# Shaping a minibinder against a bacterial DUF309 protein

The target is a bacterial DUF309 domain-containing protein: MSIHNPDRKRYTTIPFPARKFIPGKSIHPDRDPHGSHIPSLPKLDKDLHQDNWMNSQHYLYAVDLFNFGFWWEAHEVLEKIWVHSGKKSSTAIFIQGLIQIAAALLKDSQNISQGAKNLQSKGLPKLKSQSGVYLGIDVGQFVSEIERYFSGEVMDLPEIILQEKVEDI

The starting design is an 80-residue minibinder: MSRRERRRRRELRRFFDEVADELEPERSEDDIKDRFKEEFSLYRFGDGDGELAQGPYSPDEVDQLARDFYRYAKRRLRNR

Predicted complex (target, then binder):
């Protein structure tokens, strides 16, 4: 059983969808008049970068969605960033890793153990392609949380904690 | 038929099997197609180096893949 900490920090004030979308159990958001609609976000105008991530409403909202268990919705927002960044950049590879971990957590919540394992095995190396604090994430700490959760060592769901590089030097 | 296209077809068949293994029996056609679309949305980012990740995919292309999956899954159930 996984445990969500309701006191987790939010990085935006953008409202969450009315409910979480779960493939195979929920009515698809496009067909649910009361469903999980992601709000319109400001247009993406800059590539996500180490120097600007704190100004990206898409990125900050995706982190909020991830941290509060809206993993389908997190993957949708991260996909927009990924497409905008170009598939082969270092940033795009890391974002793809985040997408894959969100998808792994979603599969885990559905008790689809093999699907969750497949996705984490692809996502973790992509996150590990960076070190230190990348896009505000302490990569080593975050990867450790993911590994400990999926191994069953802890029941606490992984959390993305955003921090600036300067304080850690 | 190119080597790339053969790899893509093999990858697609494997993905079809993965999704079909997770299907509950007695699902409607629309439910089966929706489930495919949801899983394909997650999969294409999880296999970034695979031939299926070579998108982009238009909505019509995704719909056609979902129809292909439905026929595949239905045939697979008959052969059980």
């Amino acid at each position: 059983m996984s445990i969500h900490n309701p006191d987790r920090k939010r990085y935006t004030t953008i409202p969450f969808p009315a409910r979480k979308f779960i493939p195979g159990k929920s009515i698809h958001p496009d067909r649910d008049p009361h469903g999980s609609h992601i709000p319109s976000l400001p247009k993406l105008d800059k590539d996500l970068h180490q120097d600007n991530w704190m100004n990206s409403q898409h990125y900050l909202y995706a982190v909020d969605l991830f941290n509060f268990g809206f993993w389908w919705e997190a993957h949708e927002v991260l996909e927009k960033i990924w497409v905008h960044s170009g598939k082969k950049s270092s940033t795009a590879i890391f974002i793809q890793g985040l997408i894959q971990i969100a998808a792994a957590l979603l599969k885990d919540s559905q008790n689809i153990s093999q699907g969750a394992k497949n996705l984490q095995s692809k996502g973790l190396p992509k996150l590990k392609s960076q070190s230190g604090v990348y896009l505000g994430i302490d990569v080593g700490q975050f990867v450790s949380e993911i590994e400990r959760y999926f191994s069953g060592e802890v029941m606490d769901l992984p959390e993305i904690i955003l921090q600036e590089k300067v304080e850690d030097i | 038929m190119s080597r790339r296209e053969r790899r893509r077809r093999r990858e697609l068949r494997r993905f079809f099997d993965e999704v079909a293994d997770e299907l509950e029996p007695e699902r409607s056609e629309d439910d089966i197609k929706d489930r495919f679309k949801e899983e394909f949305s997650l999969y294409r980012f999880g296999d970034g180096d695979g031939e299926l990740a070579q998108g982009p995919y238009s909505p019509d292309e995704v719909d056609q893949l979902a129809r292909d999956f439905y026929r595949y899954a239905k045939r697979r159930l008959r052969n059980r």

The binder's second helix lies across the target, with Glu38, Leu42 and Phe45 resting on a strip that includes the target's Phe21, Trp72, His75 and Trp82. Salt bridges flank this strip.

All structures and binding changes here are computer predictions, not measurements. Each trial mutates the binder, starting from the best design so far, called the parent.

## Trial 1

Tryptophan in place of Glu22, arginine in place of Glu39, and methionines in place of Phe45 and Asp47 are predicted to be damaging. No reliable binding pose emerges. Both glutamates pair with the target's Lys107 in the parent, so losing them and adding a positive charge may be costly.

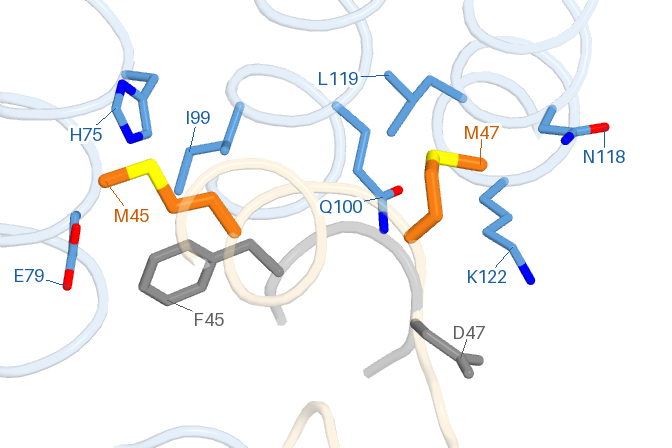
Met45 and Met47, overlaid on the parent's pose near the target's Glu79, Ile99 and Lys122, with old side chains gray, new ones orange and target residues blue. The close-ups each come from a single predicted structure, whose polar contacts are dashed; only those that persist from model to model count as bonds in the text.

## Trial 2

Aspartate in place of Glu22, arginine in place of Glu38, phenylalanine in place of Leu42 and methionine in place of Arg44 make a poorer predicted binder. Its placement is uncertain. Methionine cannot keep Arg44's salt bridge to the target's Glu79, and the larger residues at 38 and 42 may crowd the target's Trp72.

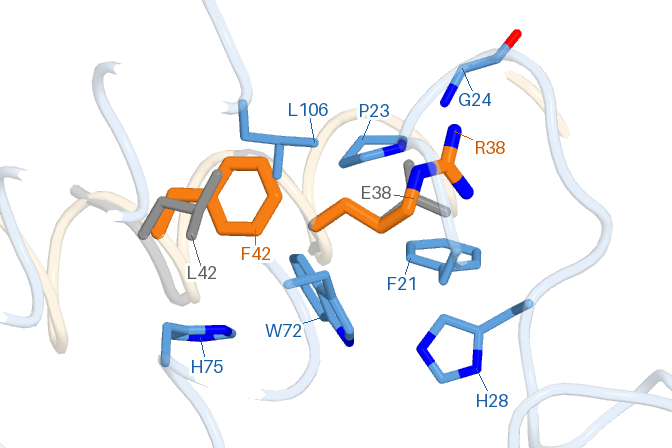
Phe42 and Arg38 on the parent's pose, beside the target's Phe21, Trp72 and His75.

## Trial 3

With aspartate in place of Arg35, serine in place of Glu38, glutamine in place of Leu42 and tyrosine in place of Arg44, predicted affinity is lower. The variant finds no convincing pose. Polar glutamine may be a poor match for Leu42's greasy surroundings, which include the target's Ala103 and Leu106.

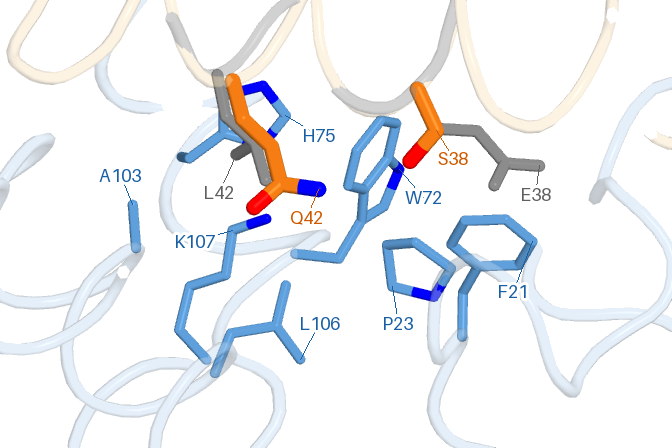
Gln42 and Ser38 on the parent's pose, near the target's Trp72, Ala103 and Leu106.

## Trial 4

Tryptophan in place of Glu22, lysine in place of Glu38, and asparagines in place of Ser41 and Gln54 are expected to hurt. The docking is unresolved. Neither Glu22's salt bridge to the target's Lys107 nor Glu38's hydrogen bond to its Gly24 backbone is likely to survive.

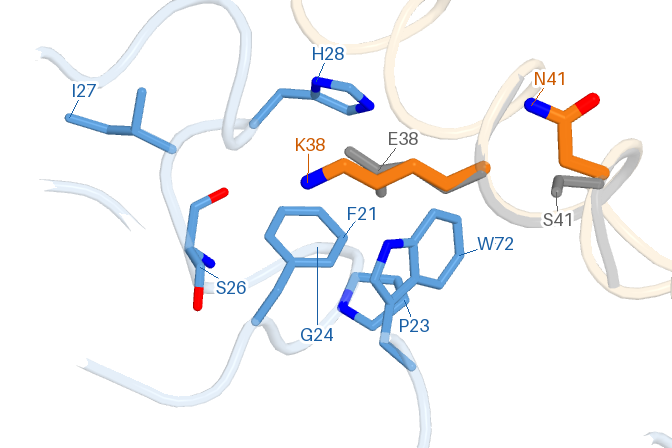
Lys38 and Asn41 on the parent's pose, by the target's Gly24, His28 and Trp72.

## Trial 5

Lysine in place of Arg35, tyrosine in place of Leu42, glutamine in place of Arg44 and serine in place of Gln54 are predicted to be tolerated, with little net change. Tyr42 trades the target's Trp72 and Leu106 for Leu119 and a backbone hydrogen bond to Gln100. Position 44 loses its salt bridge, while the binder's Asp31 gains one with the target's Arg31. Gains and losses may cancel, and the parent stays.

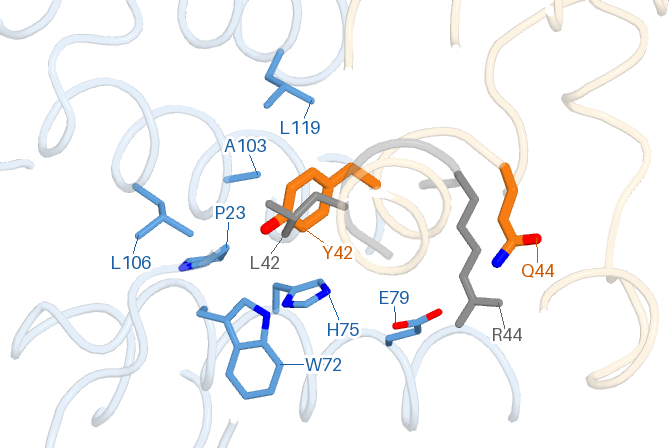
Tyr42 and Gln44 with the target's His75, Glu79, Ala103 and Leu119.

## Trial 6

Leucine in place of Glu22 and alanine in place of Leu42 come out behind in the prediction. No dependable pose remains. Leucine cannot pair with the target's Lys107, and alanine probably leaves a hollow beside its Trp72 and Leu106. Either could be responsible.

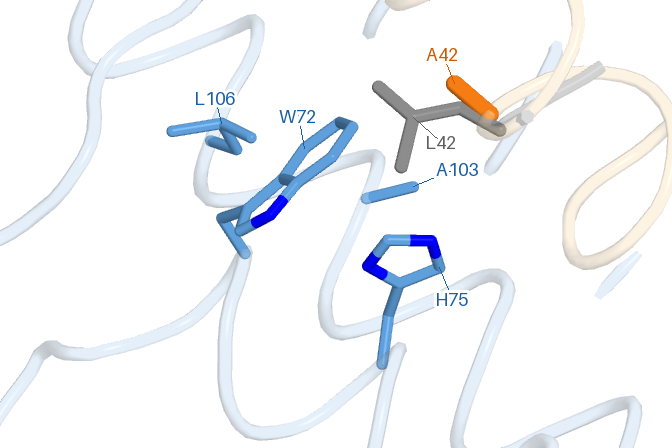
Ala42 on the parent's pose, facing the target's Trp72, His75, Ala103 and Leu106.

## Trial 7

Asparagine in place of Pro25, serine in place of Glu38, histidine in place of Ser41 and threonine in place of Gly46 are predicted to be advantageous, giving a new parent. The binder shifts, and Arg44's salt bridge goes. His41 lies against the target's Trp72 and His75 and hydrogen-bonds to His75 and Glu79, so its polar ring seems well suited here. Thr46 adds contact with the target's Ala103. Ser38, also present in trial 3, still fits against the target's Phe21, Pro23 and Trp72.

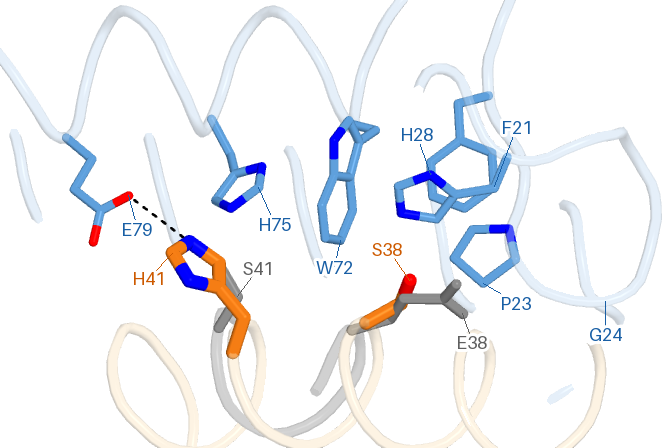
Ser38 and His41 among the target's Phe21, Trp72, His75 and Glu79.

## Trial 8

Lysine in place of Glu26, asparagine in place of Ser38, methionine in place of Glu39 and tyrosine in place of Leu42 make a much poorer predicted binder, with no trustworthy pose. Tyr42 was accommodated in trial 5, so suspicion falls partly on losing Glu39's bonds to the target's Lys107 and Gln110.

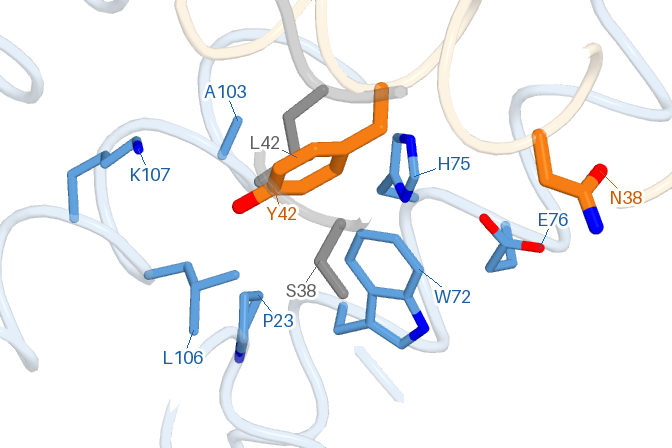
Tyr42 and Asn38 near the target's Pro23, Trp72 and His75.

## Trial 9

Arginine in place of Glu24 and alanine in place of Arg35 are expected to hurt badly. The complex becomes uncertain. Alanine is probably too short to cover the target's Pro23 and Gly24 as Arg35 does, and the new arginine may repel the target's Lys25.

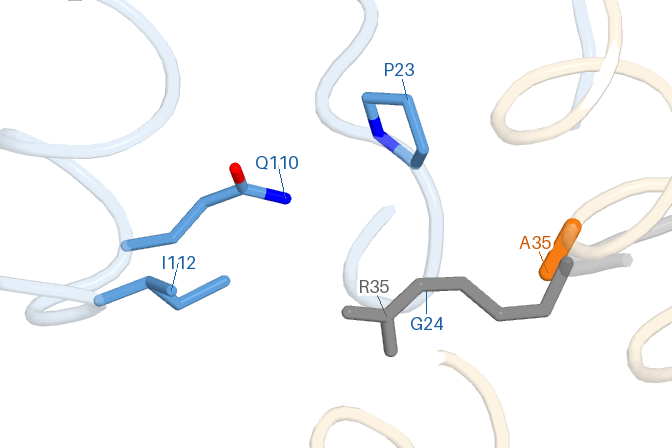
Ala35 near the target's Pro23 and Gly24.

## Trial 10

Leucine in place of Asp34 and lysine in place of Arg76 come out ahead in the prediction and are carried forward. Leu34 exchanges a salt bridge with the target's Arg31 for packing against that residue and His28. The binder's Asp31 already pairs with the arginine, so a nonpolar neighbor may be more useful than another acid. Glu24 also gains a salt bridge to the target's Lys25, while Lys76 makes no lasting contact.

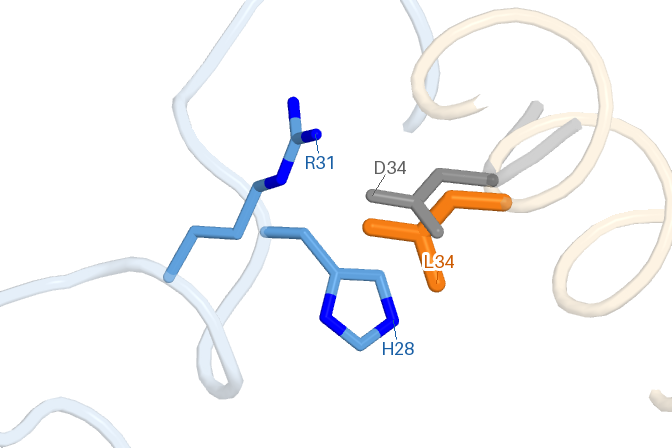
Leu34 against the target's His28 and Arg31.

## Trial 11

Predicted affinity is far lower with alanine in place of Ser28, tryptophan in place of Ser38, phenylalanine in place of Leu42 and isoleucine in place of Phe45. No clear pose survives. Ser38 hydrogen-bonds to the target's His28 in the parent, and two bulkier rings near the target's Trp72 may not fit.

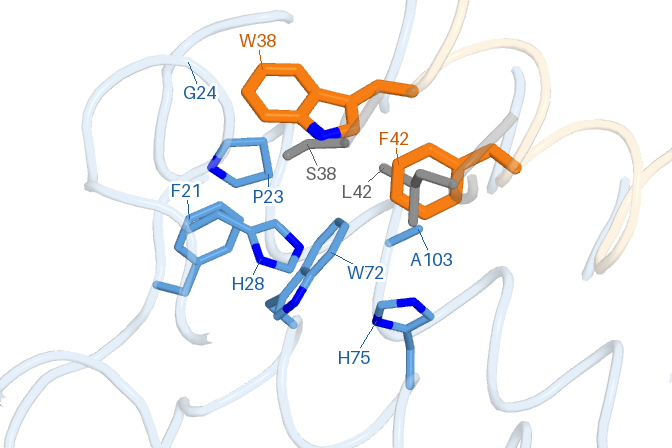
Trp38 and Phe42 beside the target's Phe21, His28 and Trp72.

## Trial 12

Methionine in place of Glu22, lysine in place of Glu26 and glycine in place of Asp31 are predicted to be severely damaging. The binder has no settled position. The mutations remove salt bridges to the target's Lys107 and Arg31, and glycine may also loosen the second helix.

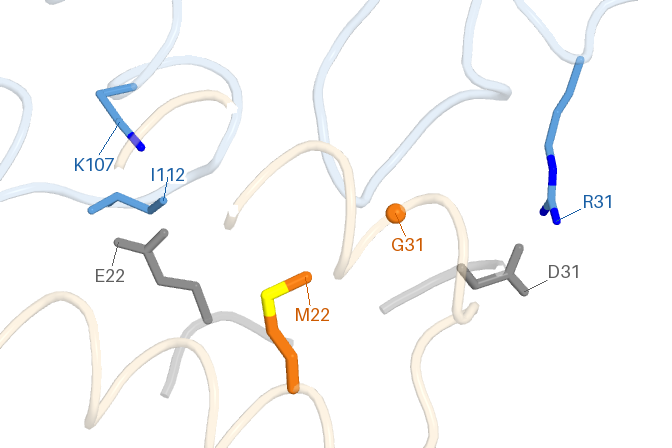
Met22 and Gly31 on the parent's pose, with the target's Arg31, Lys107 and Ile112.

## Trial 13

Glutamate in place of Arg7, serine in place of Phe45, alanine in place of Gly48 and isoleucine in place of Val62 make a much better predicted binder, which becomes the parent. Ser45 keeps contact with the target's Glu79 and Trp82 and restores a backbone hydrogen bond to Gln96, while Ala48 now touches Trp82. The smaller residue at 45 may let the helix sit closer. Glu7 and Ile62 lie outside the interface but could contribute indirectly.

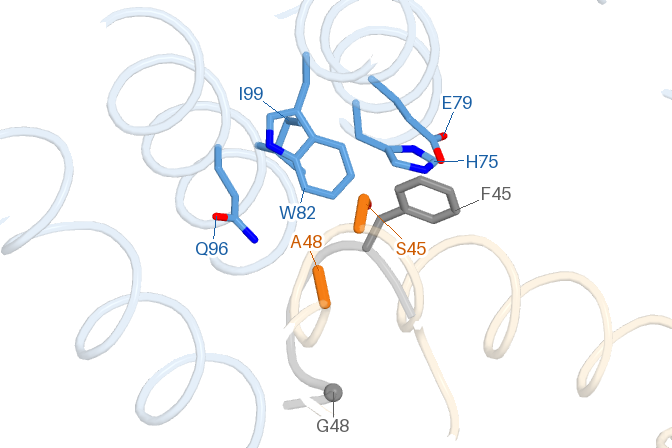
Ser45 and Ala48 by the target's Glu79, Trp82 and Gln96.

## Trial 14

Aspartate in place of Glu26, tyrosine in place of His41 and valine in place of Leu42 fall far behind in the prediction. Tyr41 makes a backbone hydrogen bond to the target's His75 but loses histidine's contacts with Trp72 and Glu79. Shorter Val42 no longer reaches the target's Ala103. These central losses probably matter more than the change at peripheral position 26.

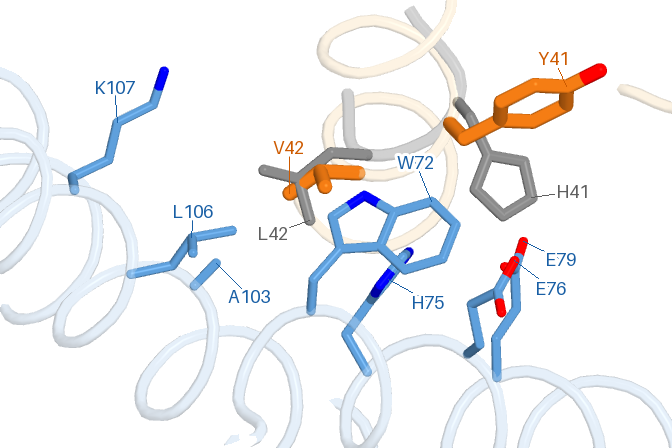
Val42 and Tyr41 facing the target's Trp72, His75, Glu79 and Ala103.

## Trial 15

Aspartate in place of Arg35, leucine in place of His41, glycine in place of Thr46 and serine in place of Glu51 sharply lower predicted affinity. The pose is left in doubt. Leucine cannot offer histidine's hydrogen bond to the target's Glu79, and glycine has no side chain to rest on its Gln100 and Leu119.

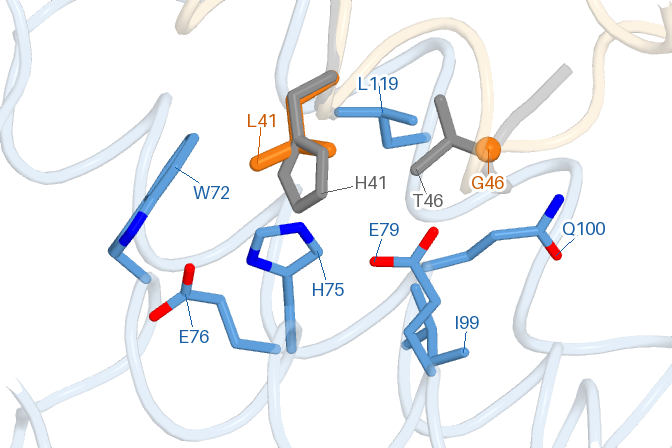
Leu41 and Gly46 on the parent's pose, near the target's Glu79, Gln100 and Leu119.

## Trial 16

Leucine in place of Phe15, threonine in place of Gly50 and methionine in place of Leu65 are expected to help, and are kept. None of these positions touches the target consistently, before or after, so the contacts do not explain the gain.

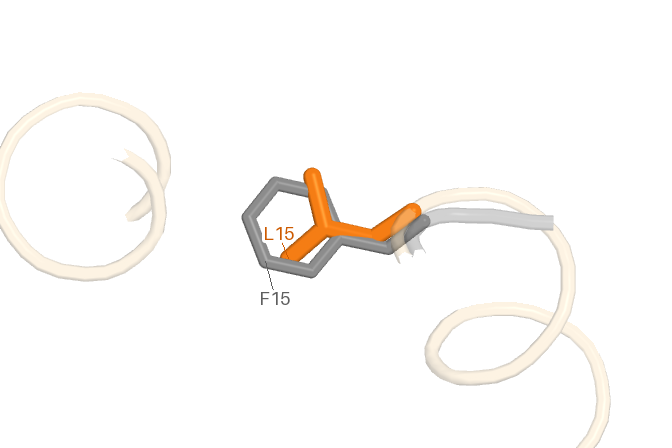
Leu15, with no target residue close enough to draw.

## What this target wants

The best design combines trials 7, 10, 13 and 16, and is a far better predicted binder than the start: MSRRERERRRELRRLFDEVADELENERSEDDIKLRFKSEFHLYRSTDADTELAQGPYSPDEIDQMARDFYRYAKRKLRNR

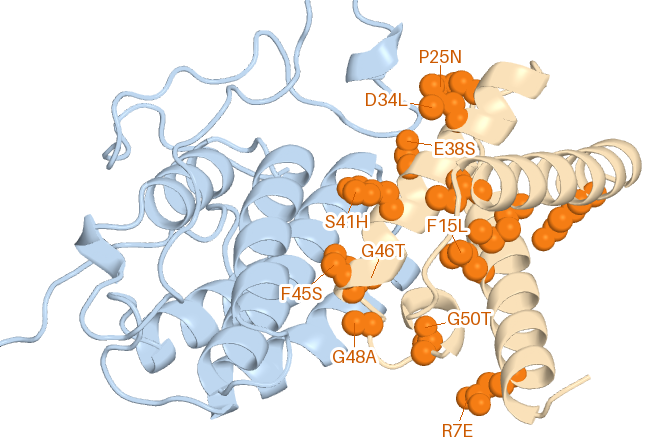
The final complex, with the target pale blue, the binder pale orange and mutated side chains as orange spheres.

The predictions favor a second helix with small residues beside the target's aromatic rings: serine at 38 by Phe21 and Trp72, and serine at 45 with alanine at 48 by Trp82. Between them, they favor histidine at 41 to bond with the target's Glu79 and leucine at 42 to cover its His75 and Ala103. Further packing comes from the binder's Leu34, Arg35 and Thr46.

Around this center, the favored design pairs acids with the target's basic residues: Glu22 and Glu39 with Lys107, Glu24 with Lys25, Asp31 with Arg31, and Asp47 with Lys122.

The predictions discourage replacing Glu22 or Glu39, putting bulky or positive residues at 38, shortening 35 or 42, and swapping out His41. Because every mutation came with others, these preferences remain inferences about combinations.